# Tuning a nanobody against a GGDEF domain

The target was a GGDEF domain-containing protein from Pseudomonadota: MAGEPGGTLRDITQRKQLEEEVQQLAFYDPLTQLPNRRLLNDRLSQTLARARRAQSRMALMFIDLDKFKAINDQHGHEAGDWVLQTVAQRIKSCLRASDTAARVGGDEFLVILPDIQSSEDALAVAEKIRMELQQPFVSPNQLLLHASSSIGVAIYPDHANTEQDLLRLGDRAMYRAKTLGGNAALLCALNGEPQDTD

The starting nanobody was: QVQLQESGGGLVQAGGSLRLSCAASGTTLSILRSGWYRQAPGKEREFVAAINAYGEIKYADSVKGRFTISRDNAKNTVYLQMNSLKPEDTAVYYCAVDHYNHLDVDEADYWGQGTQVTVSS

Co-folded model of the target and the binder:
Amino acid sequence: MAGEPGGTLRDITQRKQLEEEVQQLAFYDPLTQLPNRRLLNDRLSQTLARARRAQSRMALMFIDLDKFKAINDQHGHEAGDWVLQTVAQRIKSCLRASDTAARVGGDEFLVILPDIQSSEDALAVAEKIRMELQQPFVSPNQLLLHASSSIGVAIYPDHANTEQDLLRLGDRAMYRAKTLGGNAALLCALNGEPQDTD
Amino acid sequence: QVQLQESGGGLVQAGGSLRLSCAASGTTLSILRSGWYRQAPGKEREFVAAINAYGEIKYADSVKGRFTISRDNAKNTVYLQMNSLKPEDTAVYYCAVDHYNHLDVDEADYWGQGTQVTVSS
Repeated sequence: MAGEPGGTLRDITQRKQLEEEVQQLAFYDPLTQLPNRRLLNDRLSQTLARARRAQSRMALMFIDLDKFKAINDQHGHEAGDWVLQTVAQRIKSCLRASDTAARVGGDEFLVILPDIQSSEDALAVAEKIRMELQQPFVSPNQLLLHASSSIGVAIYPDHANTEQDLLRLGDRAMYRAKTLGGNAALLCALNGEPQDTD
Repeated sequence: QVQLQESGGGLVQAGGSLRLSCAASGTTLSILRSGWYRQAPGKEREFVAAINAYGEIKYADSVKGRFTISRDNAKNTVYLQMNSLKPEDTAVYYCAVDHYNHLDVDEADYWGQGTQVTVSS
């Protein structure tokens, strides 16, 4: 048959829908619809490059759910999946459109805050997220669940000058929050704490 | 450029032992999660063991008590000591490292080429 003249608007729409589905599978977490770790890494690189050029601040935030395994063990994976979906929604509710939230695996989420004014602004966002995640979870079948979060925050350029250092130091601050008992948001130390070096 | 070089694979009789090594260059293992994964013919790659930057360790249920992961920071090398080997442990074993320290993740940033382990009955 001859080529393009017989095409329909539906054909173009179906091709666009397929292209969108490929994009979703490649860059978004299917459970929560948040960016996955691939998209997060791209946005982190872009945000850091932009911050360097503009001589501005940005924050990277690590969020881990306290005792999430226990929710799965006690109530099954379906309940755990619902909790993760609700966590994603609550994290997004604390953020602006220019911010990025991502799920990078299991019960771990990351947030990128471009163009912040101070470390206090970043910590305030982290504390808002912590408080939202502390609120009770009421499942669709009326199961009442409780969770909390451990949050670490690292700032370019205050704490780190590279992607790898932002990732490492943000993770370390989150880990400190966990070892202090969880349900806490901590800023990476600026002075007086040793950097983890080789 | 991060490079991972596995060694120590081979053929062994059931009940025997092997020690796998993964030497890293271009990165520092003490600040990363290091892990071992395996893929048997016709199966999906599966998690075996991991050690994160904080020294926390996780094993797959199928290898608990038989395998031991360890890391030598001075040699920038992670090891997998495999004891009491079974024919079902036959697979290509991959070393992998990651910036994310969560122990229950099937993805990693960097992968080695793999080393074959074959356990004969």

The site spanned target helices bearing Arg37, Arg38, Asn41 and the stretch from Gln164 to Lys178, together with strand residues Phe62, Val104, Glu108 and Leu110. Numbering runs sequentially along each chain. All structures and binding outcomes here were computed, and none was measured. Each variant was built on the best design so far, called the parent.

## 1. p.Ile31Leu and p.Asn101Ser

Ile31 in CDR1 rested against target Arg168, and Asn101 in CDR3 hydrogen-bonded to target Asp171. The variant was predicted to bind more weakly and was dropped.

Both replacements kept those contacts. Elsewhere, binder Glu107 traded its salt bridge to target Arg37 for a backbone hydrogen bond, which may have been the cost.

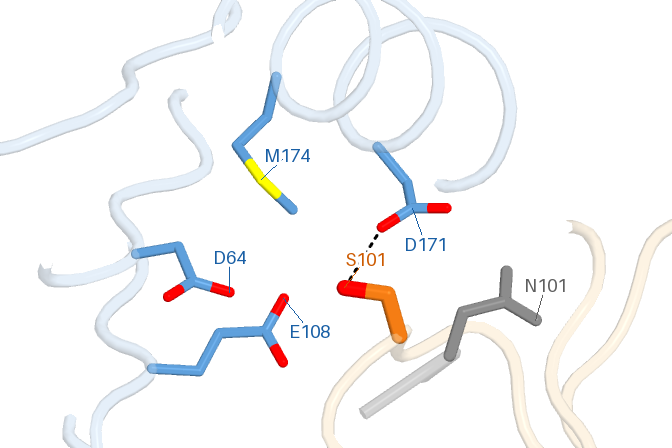
The p.Asn101Ser change, old side chain gray and new orange, with target Glu108, Asp171 and Met174 in blue. Throughout, dashed lines are the polar contacts of just the one model drawn; the text follows the consensus of the predictions, so the two can differ.

## 2. p.Tyr54Phe and p.Glu107Lys

Tyr54 in CDR2 lay against target Tyr175 and hydrogen-bonded to Asp171 and the Arg172 backbone. Glu107 paired with target Arg37. Predicted affinity decreased sharply, so the parent stayed.

No reliable binding mode emerged. Phenylalanine lacks the hydrogen-bonding hydroxyl, and lysine brings positive charge toward an arginine, so either could have been responsible.

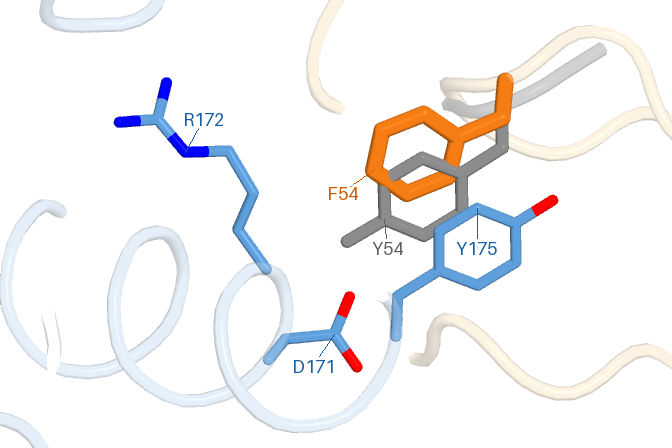
The p.Tyr54Phe change, laid onto the parent's pose, with target Asp171, Arg172 and Tyr175.

## 3. p.Thr27Leu and p.Tyr54Leu

Thr27 in CDR1 had no consistent partner, while Tyr54 engaged target Asp171, Arg172 and Tyr175. This was a far poorer predicted binder and was discarded.

It could not be placed with confidence. Leucine at 54, which offers neither a ring nor a polar group, seemed the likelier cause.

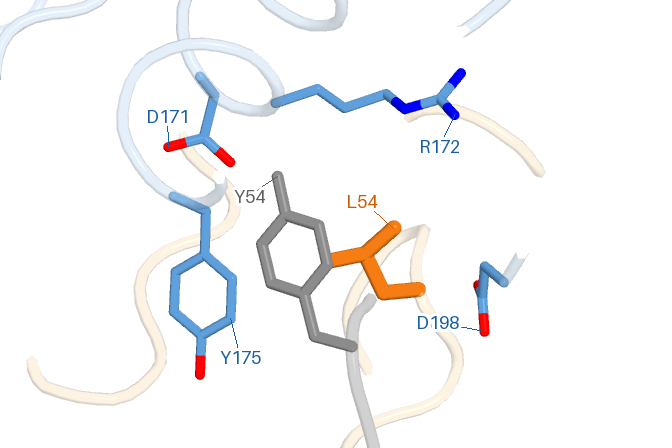
The p.Tyr54Leu change beside target Asp171, Arg172 and Tyr175.

## 4. p.Ile31Trp and p.Tyr100Phe

Ile31 touched target Arg168. Tyr100 in CDR3 sat among target Arg37, Phe62, Val104, Leu110 and Leu167, and hydrogen-bonded to Asn41. Computed binding went up, making this the new parent.

Phe100 kept the packing but lost the hydrogen bond. Trp31 still met Arg168, perhaps offering it a broader face, though neither change was tested alone.

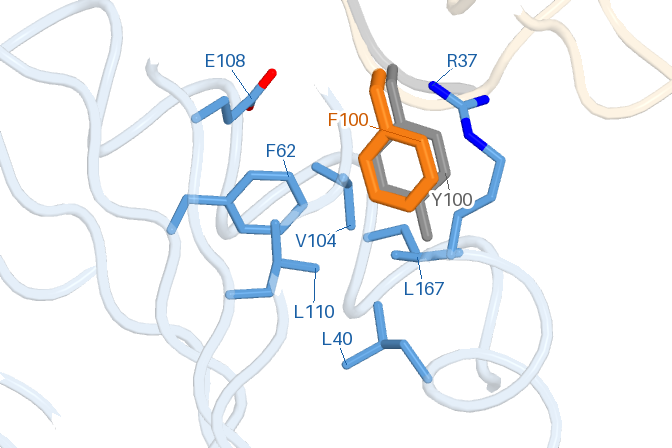
The p.Tyr100Phe change among target Arg37, Phe62, Val104, Leu110 and Leu167.

## 5. p.Tyr54His

Tyr54 packed along target Asp171, Arg172 and Tyr175, with hydrogen bonds to the first two. The variant was predicted to bind more tightly and became the parent.

His54 retained the Asp171 bond and Tyr175 packing while releasing Arg172. Binder Asn101 gained hydrogen bonds to target Glu108, although Phe100 lost touch with target Phe62 and Leu167. A smaller polar ring may have let the loops settle more favorably.

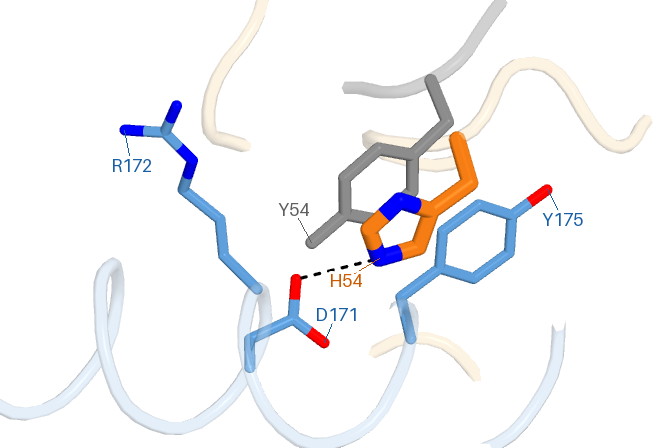
The p.Tyr54His change with target Asp171, Arg172 and Tyr175.

## 6. p.Arg33Phe and p.Asp98Leu

Arg33 in CDR1 lay near the like-charged target Arg37, with which Asp98 in CDR3 formed a salt bridge. Computed binding went down steeply, and the parent was retained.

The model found no convincing complex. Any relief from charge repulsion was probably outweighed by losing the salt bridge.

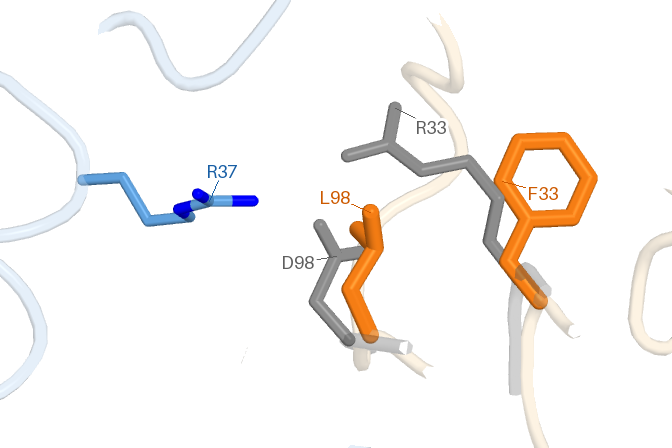
The p.Arg33Phe and p.Asp98Leu changes around target Arg37.

## 7. p.Trp31Glu, p.Phe100Gln and p.Ala108Gly

Trp31 leaned on target Arg168, Phe100 contacted target Arg37, Leu40, Val104 and Leu110, and Ala108 in CDR3 grazed Arg37. The result was expected to be a much weaker binder and was set aside.

Its placement was uncertain. Removing both aromatic rings plausibly cost too much packing, and glycine may have loosened the loop.

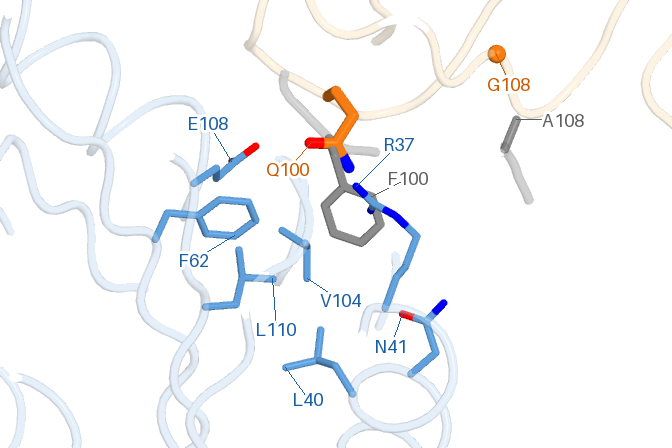
The p.Phe100Gln and p.Ala108Gly changes with target Arg37, Leu40, Val104 and Leu110.

## 8. p.Gly26Arg

Gly26 in CDR1 only brushed target Gln164. Predicted affinity was essentially unchanged, and the parent stayed.

Arg26 found no lasting partner, suggesting that this position lay outside the working interface.

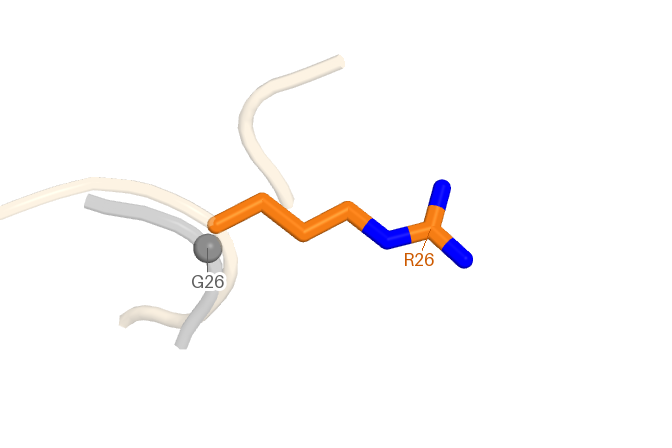
The p.Gly26Arg change, with no target residue near enough to draw.

## 9. p.Asp98Pro

Asp98 lay against target Arg37 in a salt bridge. The variant was predicted to bind far more weakly and was rejected.

No dependable pose remained. This lone change pointed to a need for the carboxylate, although proline could also have distorted CDR3.

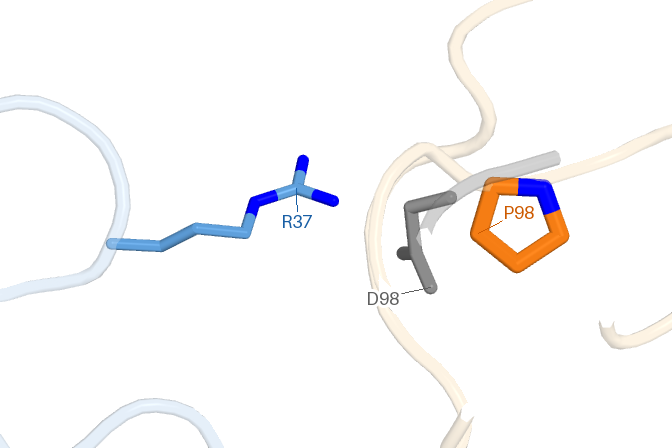
The p.Asp98Pro change next to target Arg37.

## 10. p.Thr28Asn, p.Phe100Tyr and p.His102Val

Thr28 in CDR1 made no regular contact, and Phe100 occupied the hydrophobic patch around target Val104. His102 in CDR3 lay along target Val104 to Gly106, hydrogen-bonding to the Val104 backbone and, through its own backbone, to Glu108. Predicted affinity increased, and all three changes were carried forward.

Tyr100 regained target Asn41 and Phe62. Val102 kept target Gly105 and the backbone bond to Glu108. Asn28 remained unengaged, but neighboring Thr27 bonded to target Gln164. The restored hydroxyl may have helped, though its share could not be separated.

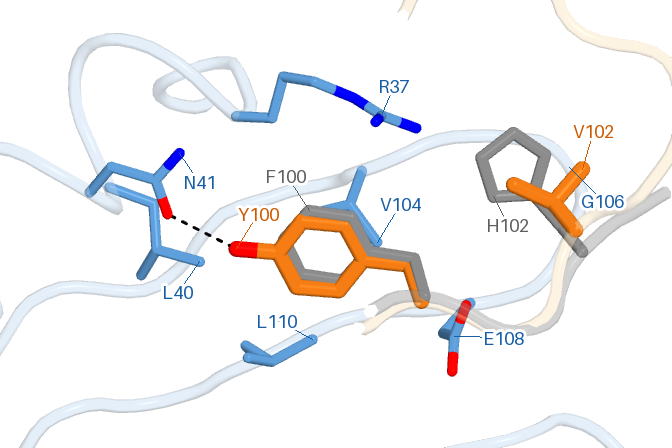
The p.Phe100Tyr and p.His102Val changes with target Asn41, Val104, Gly106 and Glu108.

## 11. p.Ala53Gly, p.Tyr100Arg and p.Asn101Asp

Ala53 in CDR2 skimmed target Asp171, Tyr100 filled the hydrophobic patch, and Asn101 hydrogen-bonded to target Glu108 and Asp171. This proved a much poorer predicted binder and went no further.

The complex was not confidently modelled. Arginine would put charge into a greasy patch beside target Arg37, and aspartate would face two acids. Both were plausible penalties.

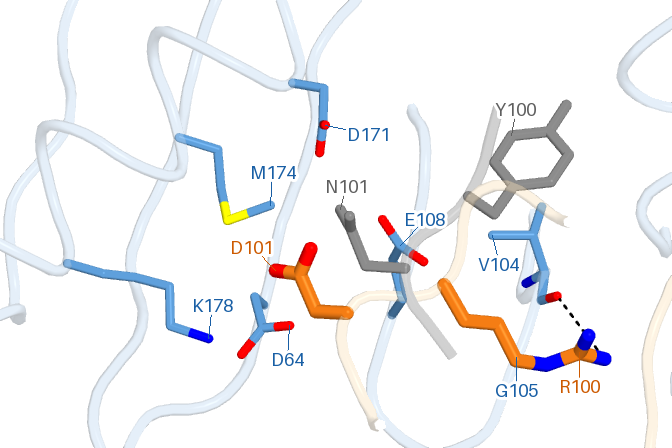
The p.Tyr100Arg and p.Asn101Asp changes with target Val104, Glu108 and Asp171.

## 12. p.Thr27Met, p.Asp98Arg and p.Asn101Asp

Thr27 bonded to target Gln164, Asp98 to target Arg37, and Asn101 to target Glu108 and Asp171. Computed binding went down heavily, leaving the parent in place.

No trustworthy arrangement was found. The changes at 98 and 101 each set like charges together, which probably mattered more than losing the threonine.

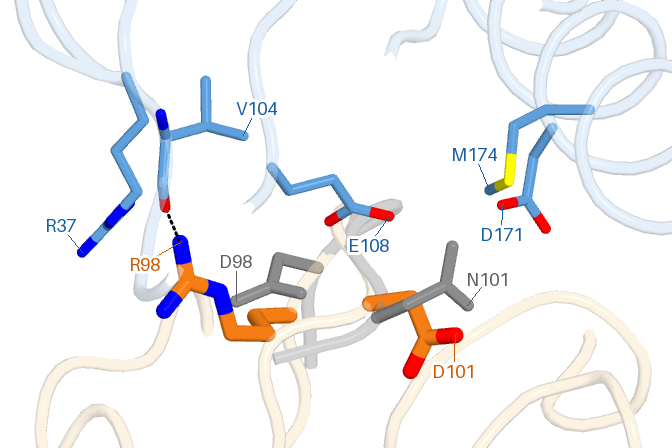
The p.Asp98Arg and p.Asn101Asp changes with target Arg37, Glu108 and Asp171.

## 13. p.Asn101Ser and p.Glu107Asp

Asn101 bridged target Glu108 and Asp171, while Glu107 formed salt bridges with target Arg37 and Arg38. The variant was expected to be a stronger binder and replaced the parent.

Ser101 kept the Asp171 bond and the backbone bond to Glu108. Binder Asp107 packed against Arg37 and paired with Arg38. Binder Glu56 gained a salt bridge to target Lys178, and binder Val105 reached target Gly105, while Thr27 released Gln164. Serine had also appeared in the unsuccessful variant 1, so the gain may have reflected the shorter acid or the altered surroundings.

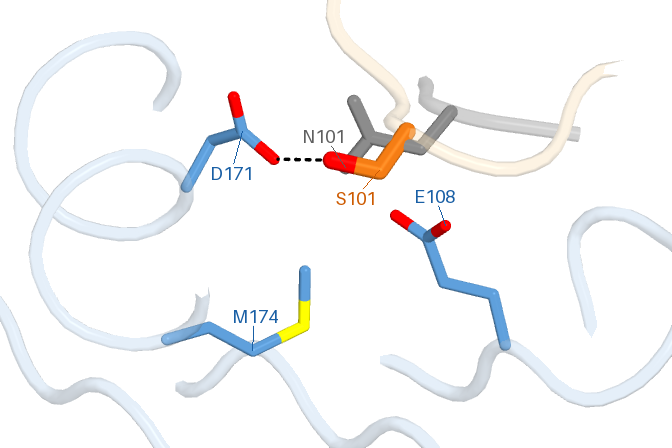
The p.Asn101Ser change with target Glu108, Asp171 and Met174.

## 14. p.Ala53Leu and p.Asp107Gln

Ala53 lightly touched target Asp171 and Thr197, and binder Asp107 paired with target Arg38. Predicted affinity decreased greatly, so neither change was kept.

Gln107 still lay against target Arg37 but lost the salt bridge, while Leu53 pressed on Asp171. Extra CDR2 packing apparently could not offset the missing charge, the crowding of a target acid, or both.

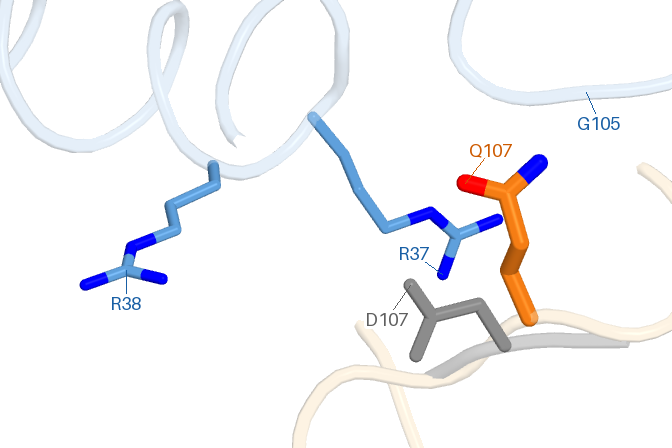
The p.Asp107Gln change with target Arg37, Arg38 and Gly105.

## 15. p.Trp31Phe, p.Asp98Asn and p.Tyr100Thr

Trp31 contacted target Arg168, Asp98 paired with target Arg37, and Tyr100 covered the hydrophobic patch. The variant was predicted to bind much more weakly, and the parent stood.

It had no well-defined pose. Asparagine removed the charge and threonine was probably too small for the patch, though the individual costs remained unknown.

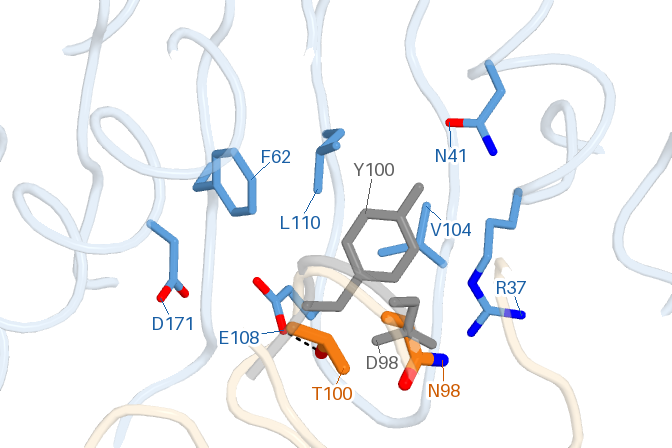
The p.Asp98Asn and p.Tyr100Thr changes with target Arg37, Asn41, Phe62 and Leu110.

## What the target wants

Variant 13 was the best design, a far better predicted binder than the start, with a confidently modelled interface. It carried p.Thr28Asn, p.Ile31Trp, p.Tyr54His, p.Asn101Ser, p.His102Val and p.Glu107Asp.

Its sequence was: QVQLQESGGGLVQAGGSLRLSCAASGTNLSWLRSGWYRQAPGKEREFVAAINAHGEIKYADSVKGRFTISRDNAKNTVYLQMNSLKPEDTAVYYCAVDHYSVLDVDDADYWGQGTQVTVSS

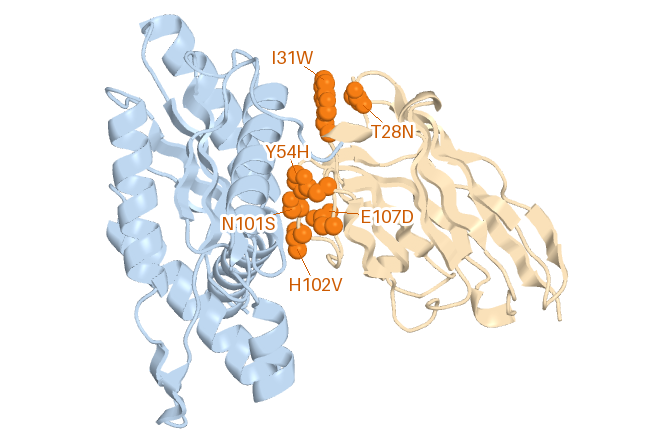
The final complex, target pale blue and binder pale orange, with side chains that differ from the start as orange spheres.

The predictions favored an aromatic ring at binder position 100, tyrosine or phenylalanine, on the patch around target Val104 and Leu110. They also favored acids at binder positions 98 and 107, joined by the untested Asp109, facing target Arg37 and Arg38.

Near target Asp171, they favored hydrogen-bond donors: histidine at binder position 54 and serine or asparagine at 101. Binder Trp31 against target Arg168 and binder Val102 against target Gly105 belonged to improved designs, although neither was isolated.

They argued against removing the acids at 98 or 107, losing the ring at 100, putting aspartate at 101, or making 54 purely hydrophobic. Most of those warnings came from combined changes, so they were firmer as patterns than as verdicts on single residues.